# Mutating a minibinder against Arabidopsis RISC-interacting clearing 3'-5' exoribonuclease 1

The target is RISC-interacting clearing 3'-5' exoribonuclease 1 from Arabidopsis thaliana.

Target sequence: MASFDGQGFMMVDNSWVQTKAIDVESTTDISPYLSKILEDSVWNGNRSIVFDVYWDVKSVSTKSEWRLCSVKFSTKNFCLFLRLPNPFCDNLKDLYRFFASKFVTFVGVQIQEDLALLKENHGIVIRSSLEIGKLAAKARGTPIVEFLGTRELAHKILWYDMSRLDSIQSKWDEASSNDRLEAAAIEGWLIFNVYDQLQQ

Starting binder sequence: SVEDTPETRAAQEELRKLAEKVIEERKENPKLRDFLKQIIGFLPNLSENGSRAVIRAIREARSDEEMLESIKRKFRIDVHLNRFLYRQKYYLN

Structure prediction before any mutation:
Amino acid sequence: MASFDGQGFMMVDNSWVQTKAIDVESTTDISPYLSKILEDSVWNGNRSIVFDVYWDVKSVSTKSEWRLCSVKFSTKNFCLFLRLPNPFCDNLKDLYRFFASKFVTFVGVQIQEDLALLKENHGIVIRSSLEIGKLAAKARGTPIVEFLGTRELAHKILWYDMSRLDSIQSKWDEASSNDRLEAAAIEGWLIFNVYDQLQQ
Amino acid sequence: SVEDTPETRAAQEELRKLAEKVIEERKENPKLRDFLKQIIGFLPNLSENGSRAVIRAIREARSDEEMLESIKRKFRIDVHLNRFLYRQKYYLN
Repeated sequence: MASFDGQGFMMVDNSWVQTKAIDVESTTDISPYLSKILEDSVWNGNRSIVFDVYWDVKSVSTKSEWRLCSVKFSTKNFCLFLRLPNPFCDNLKDLYRFFASKFVTFVGVQIQEDLALLKENHGIVIRSSLEIGKLAAKARGTPIVEFLGTRELAHKILWYDMSRLDSIQSKWDEASSNDRLEAAAIEGWLIFNVYDQLQQ
Repeated sequence: SVEDTPETRAAQEELRKLAEKVIEERKENPKLRDFLKQIIGFLPNLSENGSRAVIRAIREARSDEEMLESIKRKFRIDVHLNRFLYRQKYYLN
């Protein structure tokens, strides 16, 4: 049975976030991990899942060649980072179905271009999604807030001090795999808490 | 993060001056005027190309509504590219 146990626990601002990175191979069963994310979103996240996507790119101007290489899902208690195979394997159909679910909303930062690329380059369709910047801009009555990135949004909405994330990133080439995974978990946790704050 | 170069600063300063001019010209449109003031505070987050694209959006707009929507479109493109470059730097691998 797949588990987030062990080295996946990280302390983020006095909250335990169970974190797991998976190199997805053709035999890897990702369904149990996706089920944990879904379960947490239902019990603790108002049926919302924070997501982010990472692109492998040879040329910025040739967007048709951008390849999805990683996906991150964050909920209140979990962060799941999936490194995807090249080429895609049949087991990724579970990821496609997860994104197509009508029961959850996928929340992200500056996602409009990502949604188009996911559909055009990979046939991945996210059924219900939310651009958190628009939500924040409306809540604050300040249109420019729509265009803040993760760090600026977390500072603006949560008054969060970025010093820990900055510390990891300033020594990125020297950072351990656990430090890099912690940085990814912090970013997801921040956006989840921004979303949670904006729902109050 | 946007790199601080002389070219980027020059484009940002050109945009600042243009925004200030339009703010003074469009006194009867507080929504547009307030948004342009916010743009001035946002300048450090715009790349050289992003700043030049916003300048063109302001100059080519045929209405206040078109100006707002065109600027927002240019911001989305620039911010997405900057976020992508950030992720390329830190999270690939």

None of these binders has been made or tested; all structures and outcomes are computed predictions.

## 1. Q38G

With Q38G in binder helix 2, the modelled interface deteriorates, so the starting design remains the baseline. Glutamine rests against target I144 and hydrogen-bonds to its backbone, whereas glycine hardly reaches it. Losing this attachment probably explains the result, and glycine's poor helix propensity may add to the cost.

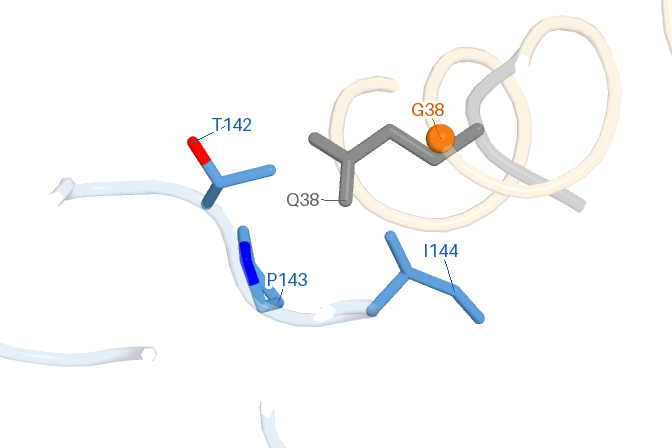
Q38G is shown with the old side chain in gray, the new residue in orange and target T142, P143 and I144 in blue. Throughout, dashed lines are the polar contacts of just the one model drawn; only those that persist from model to model count as bonds in the text.

## 2. Y86K

Y86K, in binder helix 4, ranks worse than the baseline and is dropped. Tyrosine lies against target R151, Q169 and E187, hydrogen-bonding to the last two. Lysine keeps none of these contacts and puts a positive charge near target R151. Repulsion between the two is a likely source of the penalty.

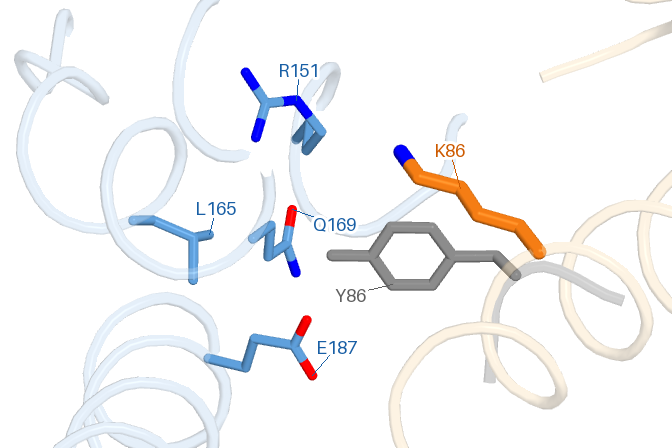
Binder mutation Y86K appears with target R151, L165, Q169 and E187.

## 3. R83K

R83K, also in helix 4, outperforms the baseline in silico by a wide margin and is carried forward. Arginine forms salt bridges with target D52 and D114, hydrogen-bonds to the V109 backbone and leans on Q110. Lysine gives up the D52 bridge, keeps the rest and adds a hydrogen bond to the Q110 backbone. Its compact charged tip may fit among the backbone carbonyls and D114 better than arginine's broad, flat group.

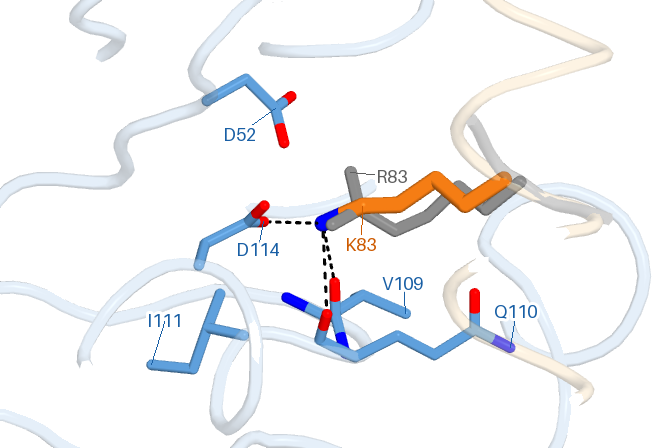
Target D52, V109, Q110 and D114 are drawn around binder mutation R83K.

## 4. F84V

The predicted effect of F84V in helix 4 is slightly positive, and this variant becomes the baseline. Phenylalanine meets target W55, V57 and W66, while valine retains only the tryptophans. Nearby, binder L81 now reaches target V60 and W66, and binder Q88 hydrogen-bonds to the target V57 backbone. A smaller hydrophobic residue may let its neighbours settle closer, though other contacts lapse, including the salt bridge from binder R76 to target E146.

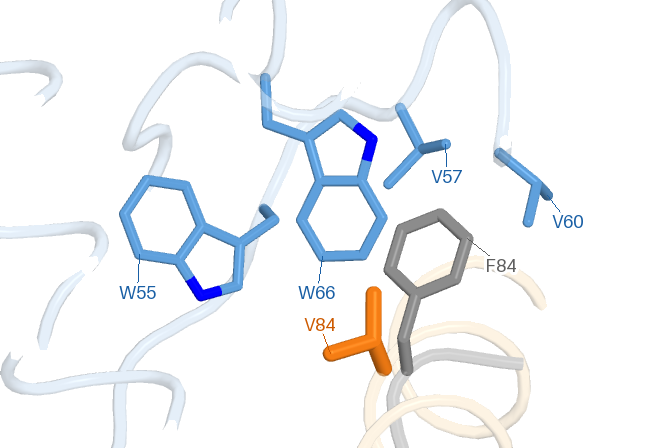
Binder mutation F84V is shown beside target W55, V57, V60 and W66.

## 5. Y86T

Y86T improves the modelled interface slightly and is kept. Tyrosine's hydrogen bonds to target Q169 and E187 disappear, and threonine makes no lasting contact of its own. Meanwhile, binder L85 gains contact with target V60, and binder R87 bonds to the target V53 backbone. Tyrosine thus seems dispensable, which suggests that Y86K suffers mainly from the charge it introduces.

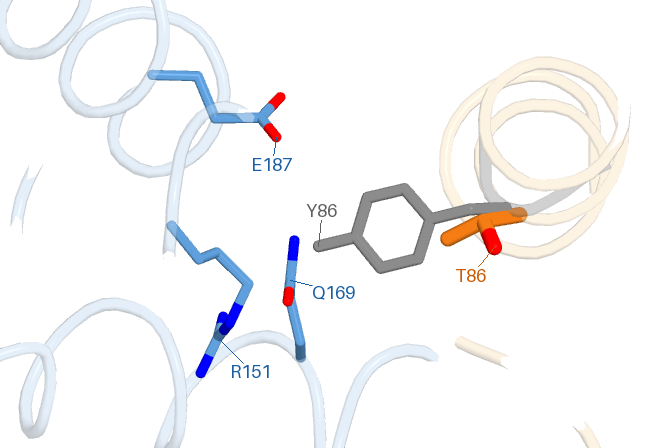
This view of Y86T includes target R151, Q169 and E187.

## 6. Q88N

Q88N, late in helix 4, underperforms slightly in silico and is set aside. Glutamine sits against target V57 and hydrogen-bonds to its backbone. Asparagine offers the same amide on a chain one carbon shorter and only grazes target W55 and V57. The likely problem is reach, and new contacts from binder Y91 and L92 to the target's N-terminus apparently do not compensate.

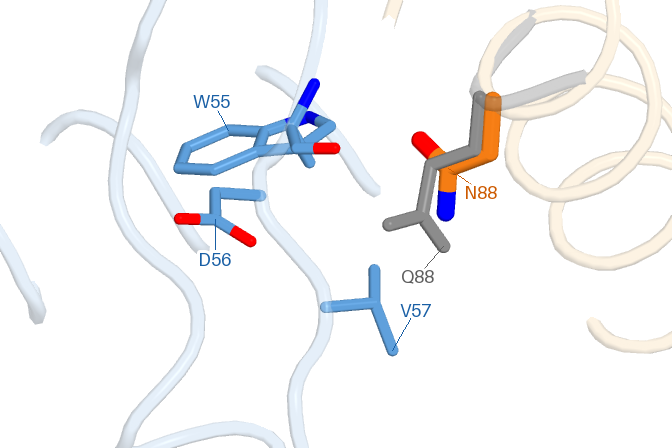
Binder mutation Q88N is drawn with target W55, D56 and V57.

## 7. R87H

R87H in helix 4 ranks about level with the baseline, which stays in place. Arginine's salt bridge with target D52 becomes a hydrogen bond from histidine. Both residues contact target Y54 and bond to the V53 backbone, so a polar partner for D52 may be enough without a full charge.

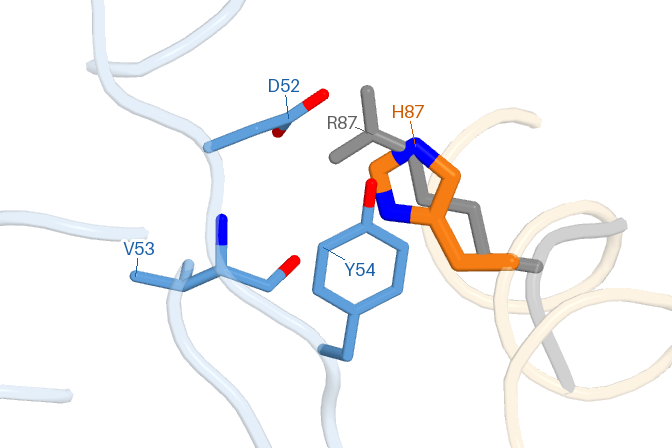
Target D52, V53 and Y54 accompany binder mutation R87H.

## 8. H80K

The modelled interface deteriorates sharply with H80K in helix 4, and histidine is retained. Both side chains lie against target E113, and lysine turns a hydrogen bond with target D114 into a salt bridge. However, binder K83 loses both its packing and its backbone hydrogen bond with target Q110. Because K83 already pairs with D114, a second lysine may compete for that carboxylate and disturb a favorable arrangement.

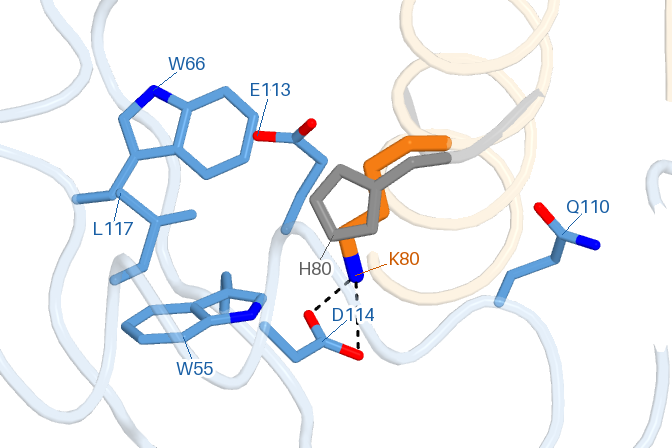
Binder mutation H80K is shown among target W55, W66, Q110, E113, D114 and L117.

## 9. V79T

V79T in helix 4 has an essentially neutral predicted effect and is not adopted. Valine nestles against target Q110 and F147, while the similarly shaped but more polar threonine only brushes them. Binder F35 also loses contact with target F147, but binder R76 gains it, perhaps evening out the exchange.

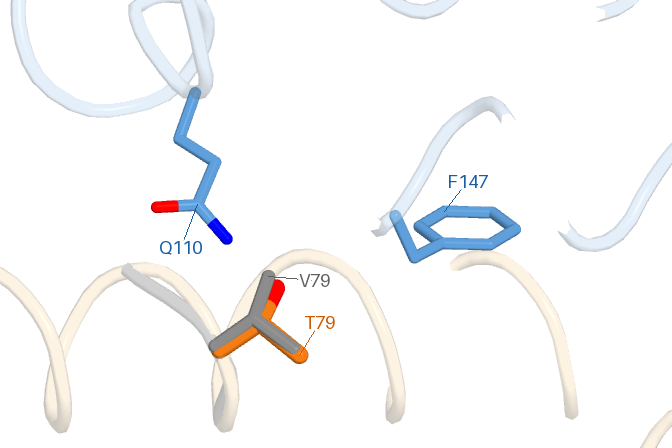
The close-up of V79T includes target Q110 and F147.

## 10. L85V

The L85V variant, altered in helix 4, ranks slightly worse and is discarded. Leucine reaches target V60, but the shorter valine finds no consistent partner, and binder Q88 loses its hydrogen bond to the target V57 backbone. Side-chain length seems to help at this hydrophobic patch.

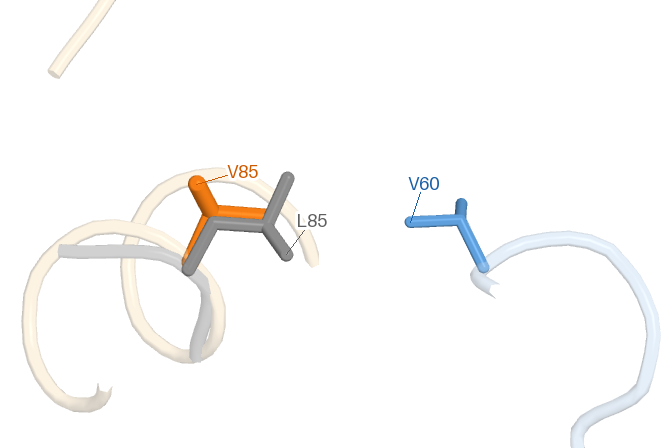
Binder mutation L85V is pictured with target V60.

## 11. Y90V

For Y90V, near the end of helix 4, the predicted effect is negative, so tyrosine stays. Its ring rests on target Q169 and W172. Valine preserves contact with W172, including a hydrogen bond through the binder backbone, but misses Q169. The broader aromatic side chain probably covers this surface better.

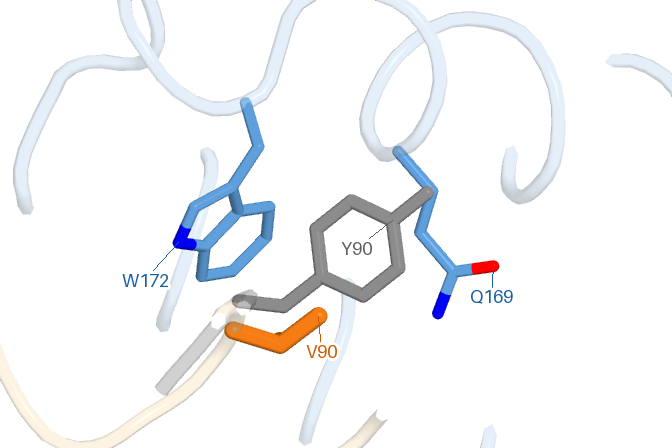
Target Q169 and W172 are shown alongside binder mutation Y90V.

## 12. Q38G

Applied to the current baseline, Q38G again underperforms in silico and is dropped. As before, glycine gives up the hydrogen bond to the target I144 backbone and nearly all contact with that residue. The changes in helix 4 do not appear to have made this helix 2 attachment redundant.

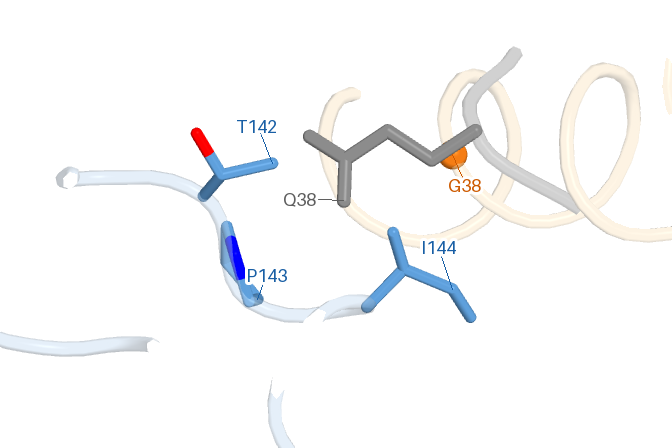
Binder mutation Q38G appears next to target T142, P143 and I144.

## 13. R87K

R87K leaves the ranking essentially unchanged, and the baseline keeps arginine. Lysine preserves the salt bridge with target D52 and the packing against D52 and Y54, but lacks the hydrogen bond to the V53 backbone. That bond therefore seems to matter little.

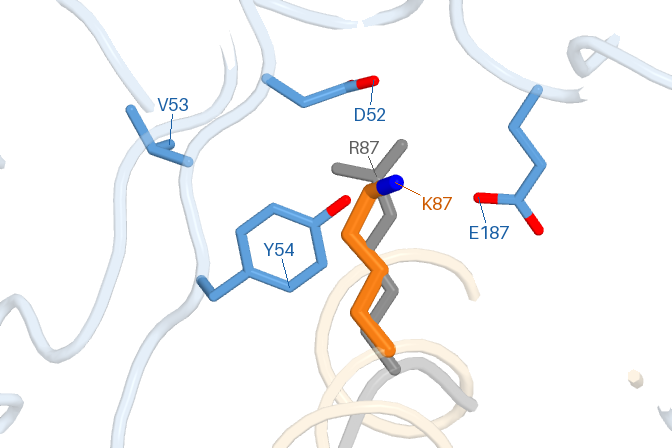
This view of R87K shows target D52, V53, Y54 and E187.

## 14. K21R

K21R, in binder helix 1, performs on a par with the baseline in silico and is not carried forward. Neither side chain engages the target persistently, so a swap that conserves charge would be expected to do little.

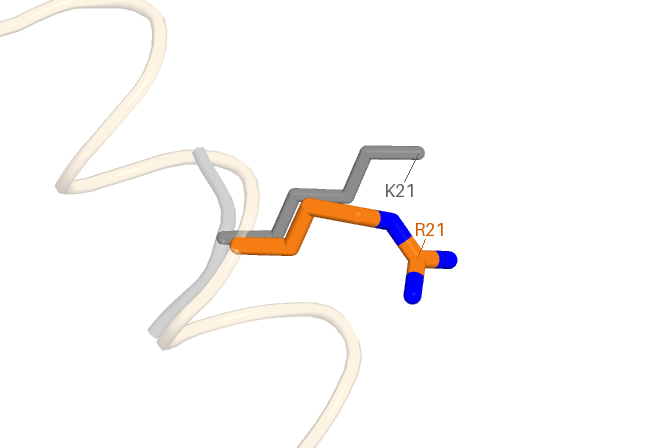
Binder mutation K21R is shown with no target residue near enough to draw.

## 15. F75I

With F75I in helix 4, the modelled interface improves, giving a new baseline. Phenylalanine contacts target I144 and F147, and isoleucine keeps only F147. Binder Q38 gains contact with target T142 and binder R76 with target F147, although binder F35 loses F147. Less bulk may let the surrounding side chains fit better, but the contacts alone do not clearly explain the gain.

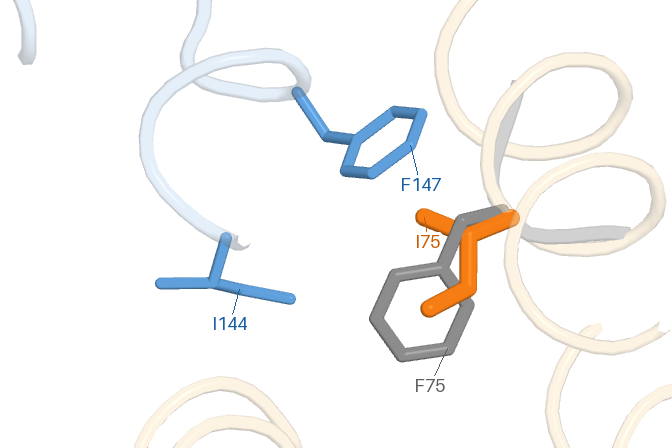
Target I144 and F147 are drawn beside binder mutation F75I.

## 16. R87H

On the baseline containing I75, R87H again has little predicted effect, and arginine remains. Histidine trades the salt bridge with target D52 for a hydrogen bond, stays against Y54 and adds a bond to the V53 backbone. This supports the idea that several polar side chains can serve here.

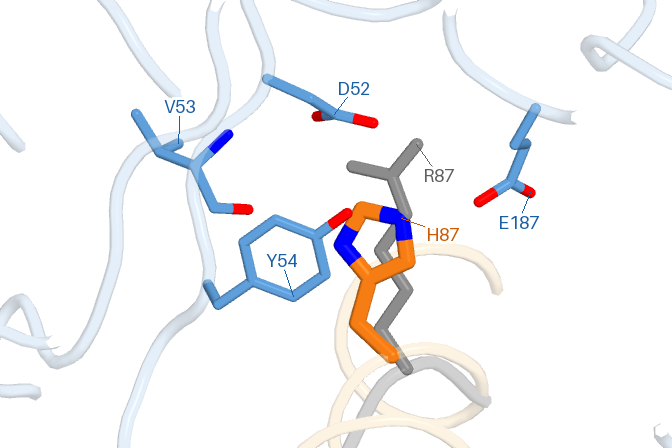
Binder mutation R87H is pictured with target D52, V53, Y54 and E187.

## 17. I39L

I39L in binder helix 2 ranks about the same as the baseline and is left out. Both isomers merely skim target I144, so the position of the branch probably matters little to the interface.

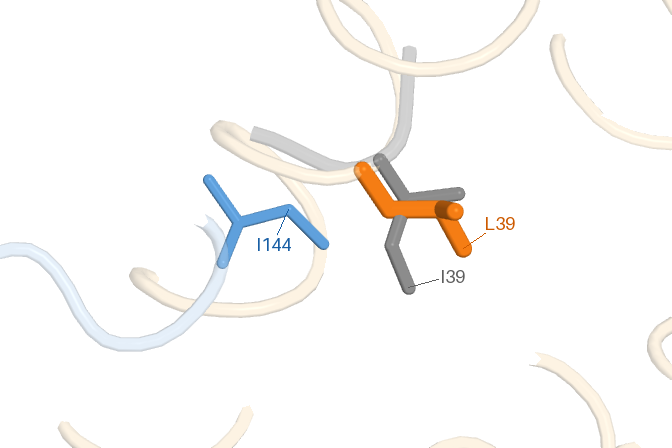
The close-up of I39L includes target I144.

## The best-ranked design

The best design combines R83K, F84V, Y86T and F75I. It ranks far better than the start, and its interface is predicted with confidence.

Final binder sequence: SVEDTPETRAAQEELRKLAEKVIEERKENPKLRDFLKQIIGFLPNLSENGSRAVIRAIREARSDEEMLESIKRKIRIDVHLNKVLTRQKYYLN

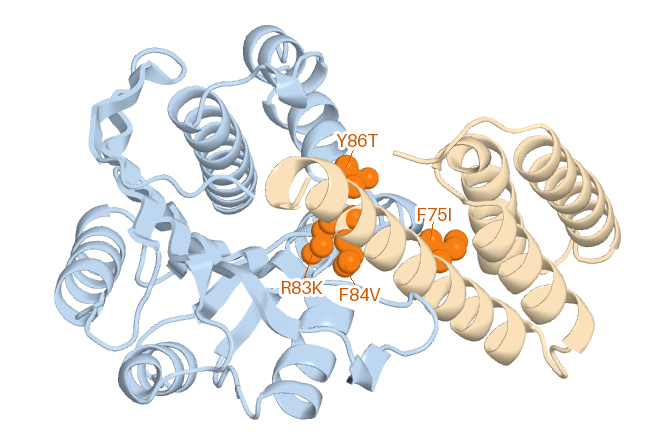
The whole final complex shows the target in pale blue, the binder in pale orange and the side chains that differ from the start as orange spheres.

## What this target wants from a binder

Binder helix 4 carries most of the modelled interface. Above all, the predictions favor lysine at binder position 83, facing target D114 and the V109 and Q110 backbone, with histidine beside it at binder position 80. Binder position 87 is more tolerant, accepting arginine, lysine or histidine against target D52 and Y54.

At the hydrophobic patches, the preferred size depends on the site. The predictions favor isoleucine over phenylalanine at binder position 75, against target F147, and slightly favor valine at 84, against target W55 and W66. Elsewhere they reward reach: binder Q38 to the target I144 backbone, binder Y90 across target Q169 and W172 and, more modestly, binder L85 and Q88 to target V60 and V57.

The predictions argue against shortening those side chains, against lysine at binder position 86 near target R151, and most strongly against a second lysine at binder position 80, even though it forms a salt bridge.